The target was HypA, a bacterial maturation factor that helps deliver nickel to hydrogenases. The site comprised its C-terminal strand and the adjacent face of its N-terminal helix. All structures and binding outcomes described here were computed, and none was measured in an experiment.

Target sequence: MHEMSLAESVLQIIEDASRTRQFRRVRTVVLEIGALAAVEPEAMRFAFDAVVRGTLADGARLELIEIPGQGRCTACGMRVALQEQYGLCPECGSPRIEIVAGMQMRVKDLVVE

Starting minibinder, 67 residues: QRRIPLEVYFFDIYKGNELLGMVHIFLNRTKTVTVVDSDGRRIRLRLHLNSDGTLEILEAELLEEEQ

Modelled complex:
């Protein structure tokens, strides 16, 4: 499952950061998730809680910020809001939509002690 | 408590429709990773994340197995 691998990577990032930024406890992880990234928020929370058990991030709050999907039709140039990765341009009907936002996940901030 | 800003982005790496793996990379940084396709071939990728958020593949090299 994609969410477990993401959670494991987040923990690895946290552990690496703890060695260079001199903190021993994580209280909050702020995570941006693109609407088009195919990440289920509830599954991500479950995976995160399981992965961090017994670590410096055990019990940390996971703040999820959704980033809206946005595309641009490369045939006519119209900007379109996207709720899923696939679709047709509402203006010209072209399937040639370039996604310009909402595909990515980012670890934005840690709140630490 | 203190807040530590990070800018670490996650990307799925594909070869056609085949997901090869996931990488994370800091903004404005270059990172080298090795991924394995379904045939067992190792591919070394040198990746750069541009400041505008676009990921570039600077080099891709098929690796041979050595003992």
């Amino acid at each position: 499952m994609h969410e477990m691998s993401l959670a494991e990577s987040v923990l690895q990032i946290i552990e690496d950061a703890s060695r260079t930024r001199q903190f021993r406890r994580v209280r909050t992880v702020v995570l941006e998730i693109g609407a088009l990234a195919a990440v289920e928020p509830e599954a991500m929370r479950f995976a995160f809680d399981a992965v961090v058990r017994g670590t410096l991030a055990d019990g940390a709050r996971l703040e999820l910020i959704e980033i809206p999907g946005q595309g641009r039709c490369t045939a006519c140039g119209m900007r379109v809001a996207l709720q899923e990765q696939y679709g047709l341009c509402p203006e010209c009907g072209s399937p040639r939509i370039e996604i310009v936002a909402g595909m990515q996940m980012r670890v934005k901030d840690l709140v630490v002690e | 408590q203190r807040r530590i800003p990070l800018e670490v982005y996650f990307f799925d790496i594909y070869k056609g429709n085949e997901l090869l793996g996931m990488v994370h990379i800091f903004l404005n940084r270059t990172k080298t990773v090795t991924v394995v396709d379904s045939d067992g071939r190792r591919i070394r990728l040198r990746l750069h994340l541009n400041s505008d958020g676009t990921l570039e593949i600077l080099e891709a090299e098929l690796l041979e197995e050595e003992q």

The binder's first two strands and their connecting loop ran along target M105 to V112, held by backbone hydrogen bonds. Each trial made one or two swaps in the template, the best design up to that point.

Trial 1 combined V8T and H24A. Both original side chains rested against target I13 on the helix, and the backbone of binder V8 paired with target V107. The swaps were predicted to diminish binding greatly, and no reliable bound arrangement emerged. A more polar residue and a shorter one may have left I13 poorly covered, although their effects could not be separated.

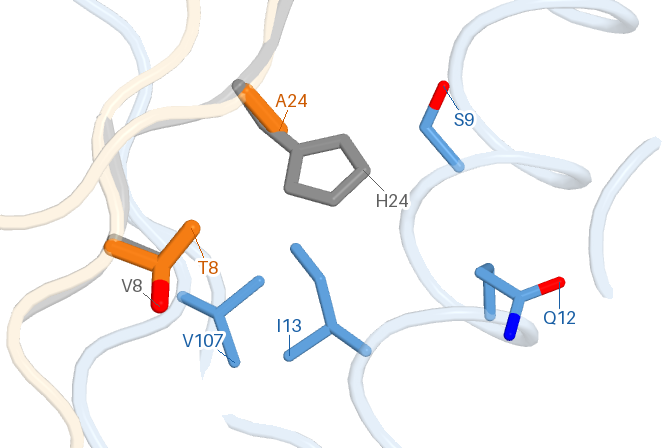
V8T and H24A near target S9, Q12, I13 and V107, with old side chains in gray, new ones in orange and target residues in blue. Each close-up shows one of several predicted models, with close polar atoms joined by dashes; the description keeps to bonds found in a majority of the models.

Trial 2 made G53N in the binder's sixth strand, where glycine only grazed target Q104. Predicted binding was essentially unchanged, and the swap was not kept. The asparagine formed a backbone hydrogen bond with Q104, which apparently added little.

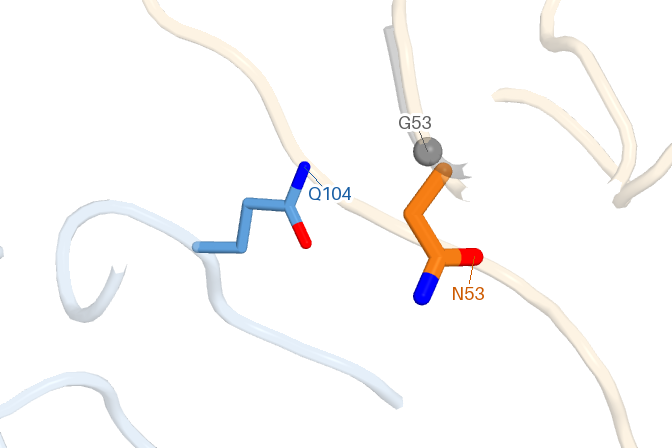
G53N beside target Q104.

Trial 3 paired I4K with F11L. Binder I4, in the first strand, sat among target R21, F23 and V112, while binder F11, in the second, touched target Q104. Predicted binding diminished sharply, leaving no dependable model of the complex. Placing a charge among largely nonpolar surfaces was a plausible cause, but this trial alone could not apportion the loss.

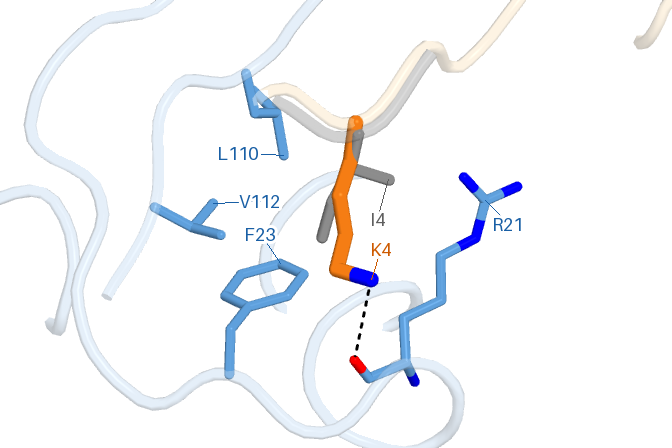
I4K among target R21, F23, L110 and V112.

Trial 4 introduced Q1D and F10G. Binder Q1 touched target V111 and hydrogen-bonded to E113. Binder F10, in the second strand, bridged the target's helix (L6, S9, I13) and strand (M105, V107). Together the swaps were predicted to diminish binding severely, and the binder could not be placed with confidence. Glycine probably emptied the groove between helix and strand and loosened the binder's backbone, though Q1D may have contributed.

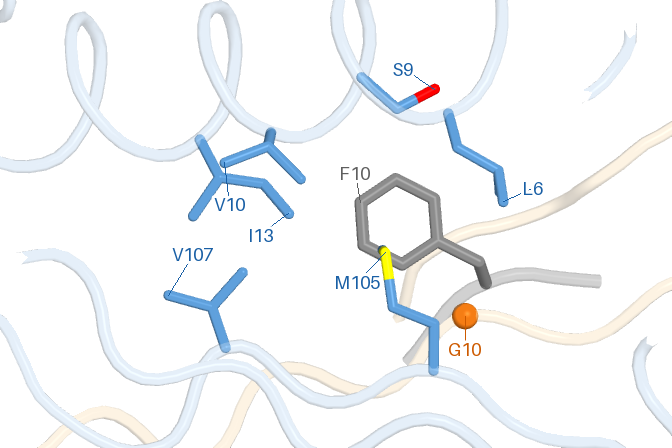
F10G with target L6, S9, V10, I13, M105 and V107.

Trial 5 replaced the same groove-filling phenylalanine through a single swap, F10K. This was predicted to diminish binding greatly, and it yielded no trustworthy complex. Lysine is long enough to enter the groove, but burying its charge among hydrophobic side chains was probably costly.

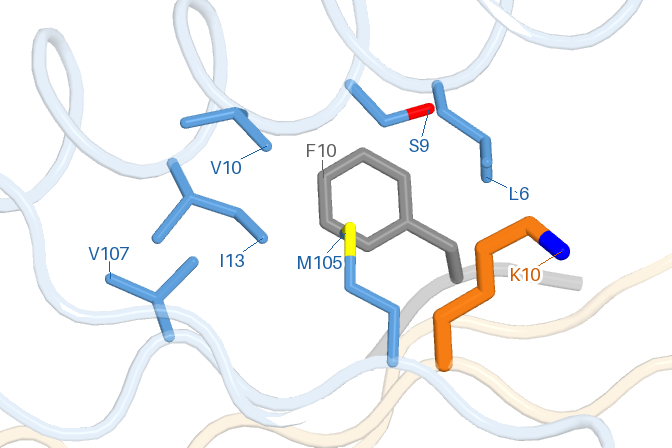
F10K with target L6, S9, V10, I13, M105 and V107.

Trial 6 tested I4K alone, removing the isoleucine that lay against target R21, F23 and V112. Predicted binding diminished. The lysine kept the R21 and V112 contacts and the backbone pairing with target L110, but lost F23, and new contacts with target V107 elsewhere did not compensate. This patch therefore seemed to prefer a hydrophobic residue. The loss was milder than in trial 3, suggesting that F11L had also done harm there.

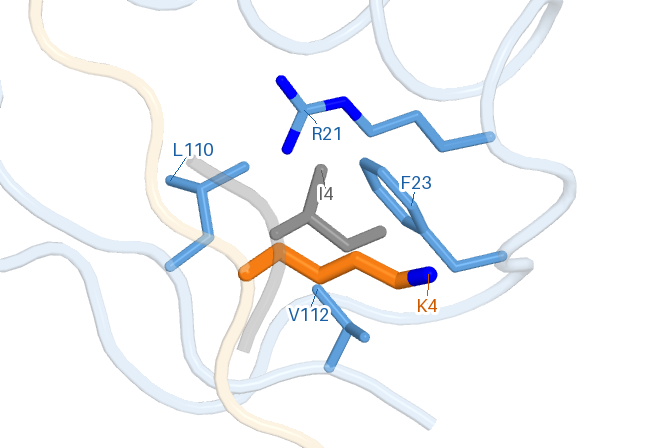
I4K beside target R21, F23, L110 and V112.

Trial 7 made F11R, exchanging the ring that touched target Q104 for a charged side chain. The swap was predicted to diminish binding, so the starting design remained the template. Arginine still touched Q104, and the contacts did not explain the loss. The phenylalanine may have supported the binder's own fold.

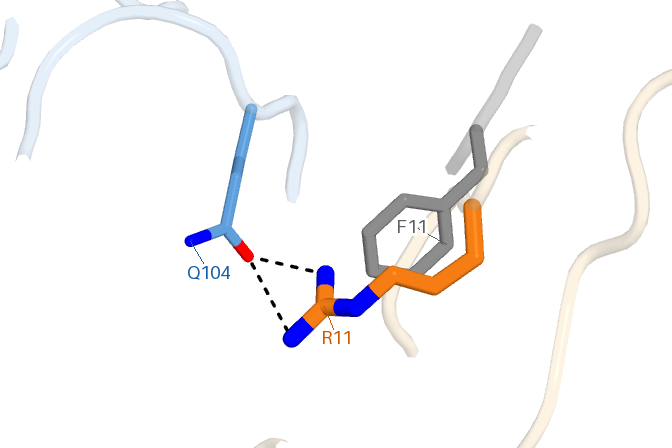
F11R next to target Q104.

Trial 8 made F10L, at the residue lying among target L6, S9, I13, M105 and V107. Leucine was predicted to boost binding, and this design became the template. It kept the helix and M105 contacts and traded target V107 for R106. Elsewhere, binder D12 gained a hydrogen bond to target H2, binder H24 reached target Q12, and binder F11 left target Q104. A smaller, still hydrophobic side chain may have let the binder settle more closely against the helix.

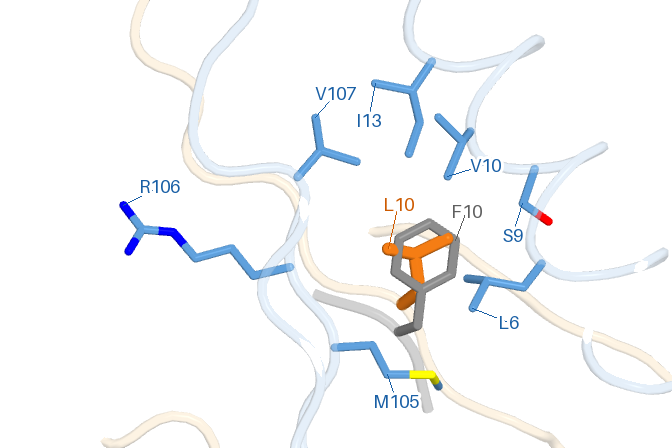
F10L with target L6, S9, I13, M105, R106 and V107.

Trial 9 combined D52E, in a loop, with T54Q, in the sixth strand. Neither original residue made lasting contact with the target. Predicted binding stayed about level, and the template was retained. The new residues also stayed clear of the target, which probably explained the lack of effect.

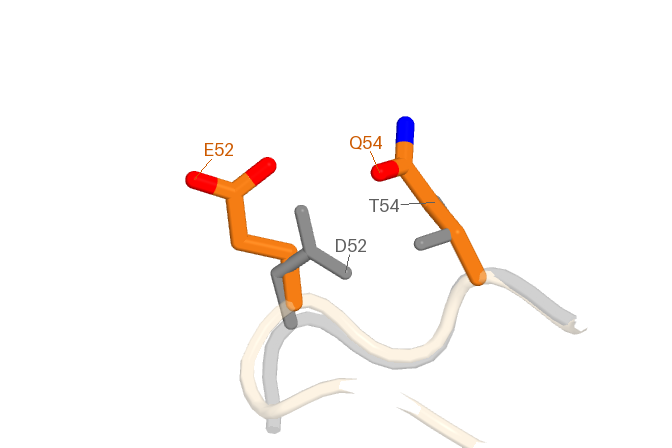
D52E and T54Q, with no target residue near enough to be drawn.

Trial 10 made E7D and D12F in the second strand. In the template, binder E7 only brushed target R106 and V107, and binder D12 hydrogen-bonded to target H2. The pair was predicted to boost binding greatly, and both swaps were carried forward. Binder D7 formed a salt bridge with target R106 and backbone hydrogen bonds with V107 and K108. Binder F12 nestled against target H2, V39 and M105, while binder Y14 and L19 also engaged H2, the tyrosine through a hydrogen bond. Tighter strand pairing and the covering of a nonpolar patch could both have helped, but neither swap was tested alone.

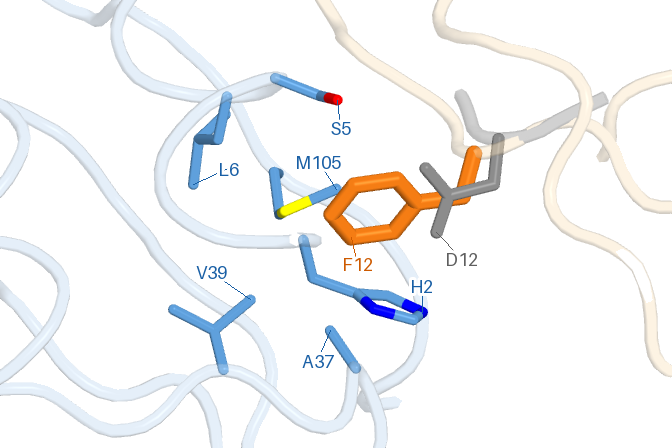
D12F with target H2, S5, L6, A37, V39 and M105.

Trial 11 made L19F and M22V in the third strand. Binder L19 touched target H2, and binder M22 lay against target L6, S9 and M105. A boost in binding was predicted, and both swaps entered the template. Binder F19 spanned target H2 and S5, binder V22 met target S5, L6 and S9, and binder F12 gained target L6. Together, the broad ring and compact valine may have fitted the start of the helix better.

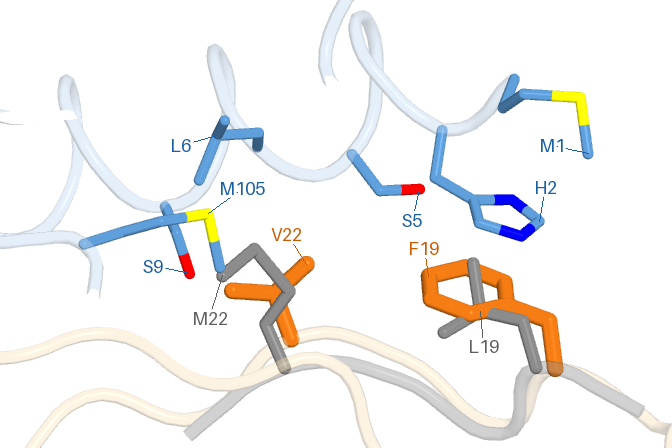
M22V and L19F near target H2, S5, L6, S9 and M105.

Trial 12 made Q1S at the binder's N-terminus, where glutamine leaned on target V111. No appreciable change in binding was predicted, and the swap was dropped. Serine only skimmed target V111, V112 and E113, suggesting that the glutamine's contact had mattered little.

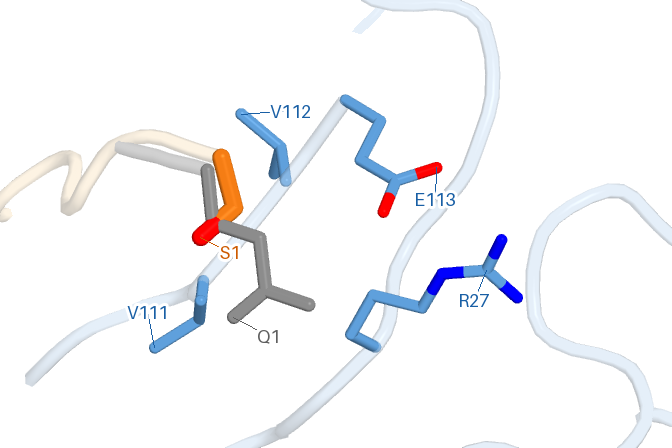
Q1S near target R27, V111, V112 and E113.

Trial 13 combined R3N and L10H. Binder R3, in the first strand, formed a salt bridge with target D109, and binder L10 occupied the groove. Predicted binding diminished steeply, with no credible complex to inspect. The loss of the charge pair, a polar ring in the groove, or both could have been responsible.

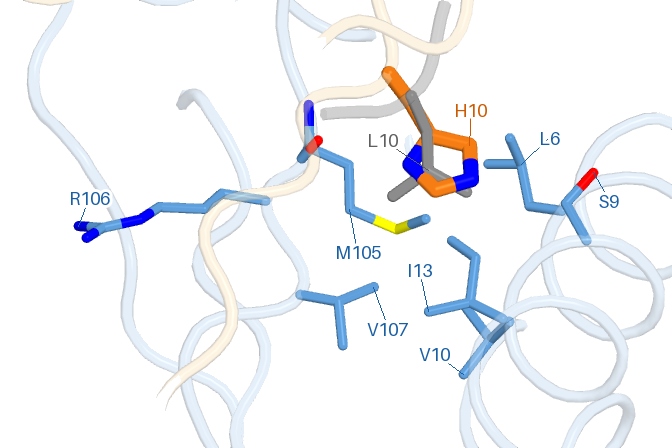
L10H with target L6, S9, I13, M105 and R106.

Trial 14 paired R2M with F19T. Binder R2 hydrogen-bonded to the backbone of target Q22 and lay along V112, while binder F19 covered target H2 and S5. These swaps were predicted to diminish binding. Methionine kept the V112 interactions but lost Q22, threonine made no persistent contact, and binder Y14 lost its hydrogen bond to target H2. The interface had probably loosened at both ends.

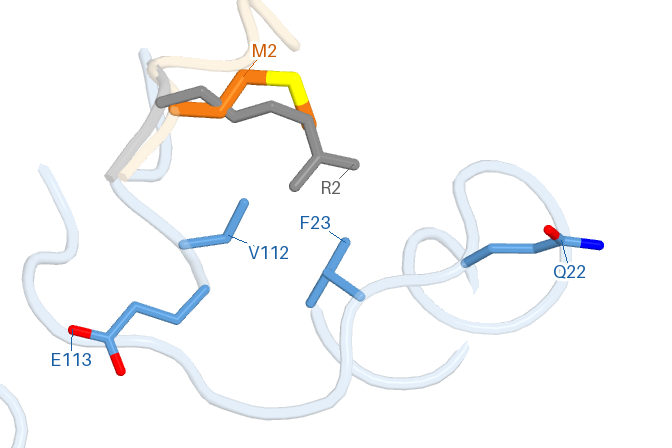
R2M near target Q22, F23, V112 and E113.

Trial 15 introduced R3P and L10E, replacing the binder's partner for target D109 and its leucine in the groove. Binding was predicted to diminish greatly, and the binder's position became uncertain. Proline cannot form the salt bridge and tends to disrupt strands, while glutamate would bring a charge into nonpolar surroundings. Either might have accounted for the result.

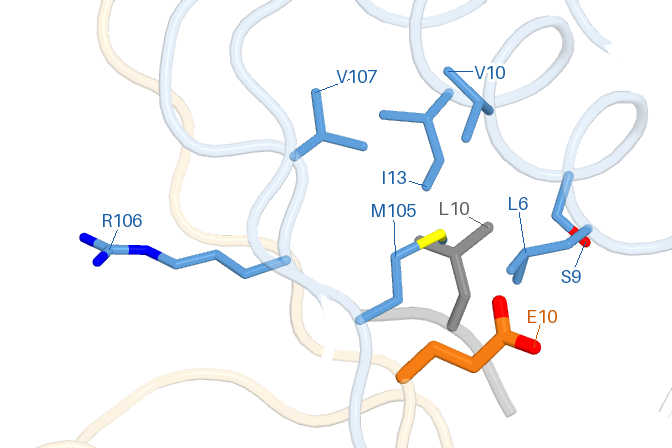
L10E with target L6, S9, I13, M105 and R106.

Trial 16 made L6Y and F19I. Binder L6, in the loop between the first two strands, touched target A17 and L110, and binder F19 touched target H2 and S5. The combination diminished predicted binding by a large margin. Tyrosine left target L110 and lay against I13, A17 and R21. Isoleucine kept only target H2, which lost its hydrogen bond with binder Y14. The tyrosine may have been too bulky or polar for the leucine's niche, and the isoleucine too short to reach target S5.

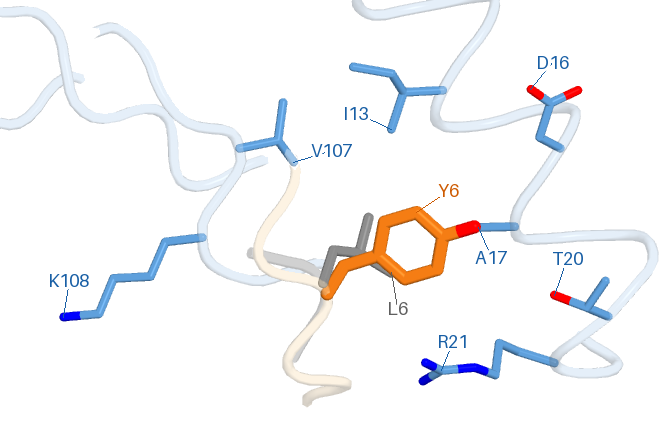
Binder L6Y near target I13, D16, A17, R21 and K108.

Trial 17 combined L6F and L10F, enlarging the binder leucines that sat against target A17 and L110 and in the groove, respectively. The two rings were predicted to diminish binding, and the template stood. Binder F6 made broad contact with helix and strand, while binder F10 gained target V10 but lost target L6 and R106. Binder V8, F12 and Y14 lost their respective contacts with target I13, M105 and H2. The extra bulk may have pushed these neighbors away, consistent with the preference for leucine in trial 8.

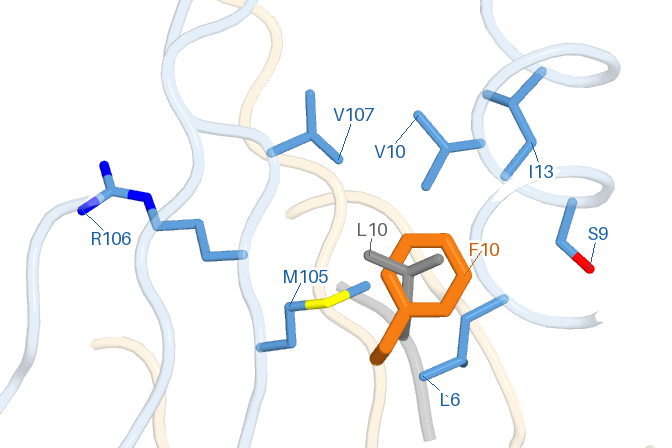
L10F with target L6, S9, V10, I13, M105 and R106.

The best design was the template from trial 11, carrying E7D, F10L, D12F, L19F and M22V. It was predicted to bind far better than the starting design, and its interface was modelled with confidence.

Final sequence: QRRIPLDVYLFFIYKGNEFLGVVHIFLNRTKTVTVVDSDGRRIRLRLHLNSDGTLEILEAELLEEEQ

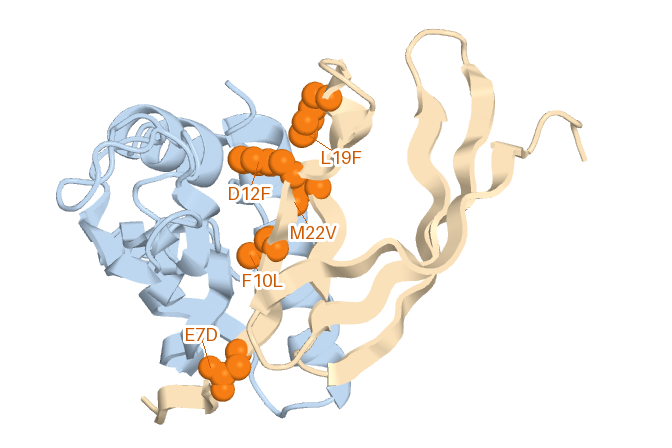
The whole final complex, with the target in pale blue, the binder in pale orange and side chains that differ from the start as orange spheres.

Overall, the predictions favored a binder that paired its backbone with target M105 to V112 and laid hydrophobic side chains against the neighboring helix. Single swaps gave the clearest support for leucine at binder position 10, isoleucine over lysine at 4 and, for less evident reasons, phenylalanine over arginine at 11. Paired swaps supported leucine at 6, valine at 8 and 22, phenylalanine at 12 and 19, and histidine at 24. Around this core, the favored design linked binder R3 and D7 to target D109 and R106 by salt bridges, and binder R2 and Y14 to target Q22 and H2 by hydrogen bonds. Binder positions 1 and 52 to 54 tolerated modest polar swaps without gain. The predictions argued against charge at positions 4 and 10, and disfavored designs with glycine or histidine at 10, aromatic bulk at 6, smaller branched residues at 19, or loss of the arginine at 2 or 3.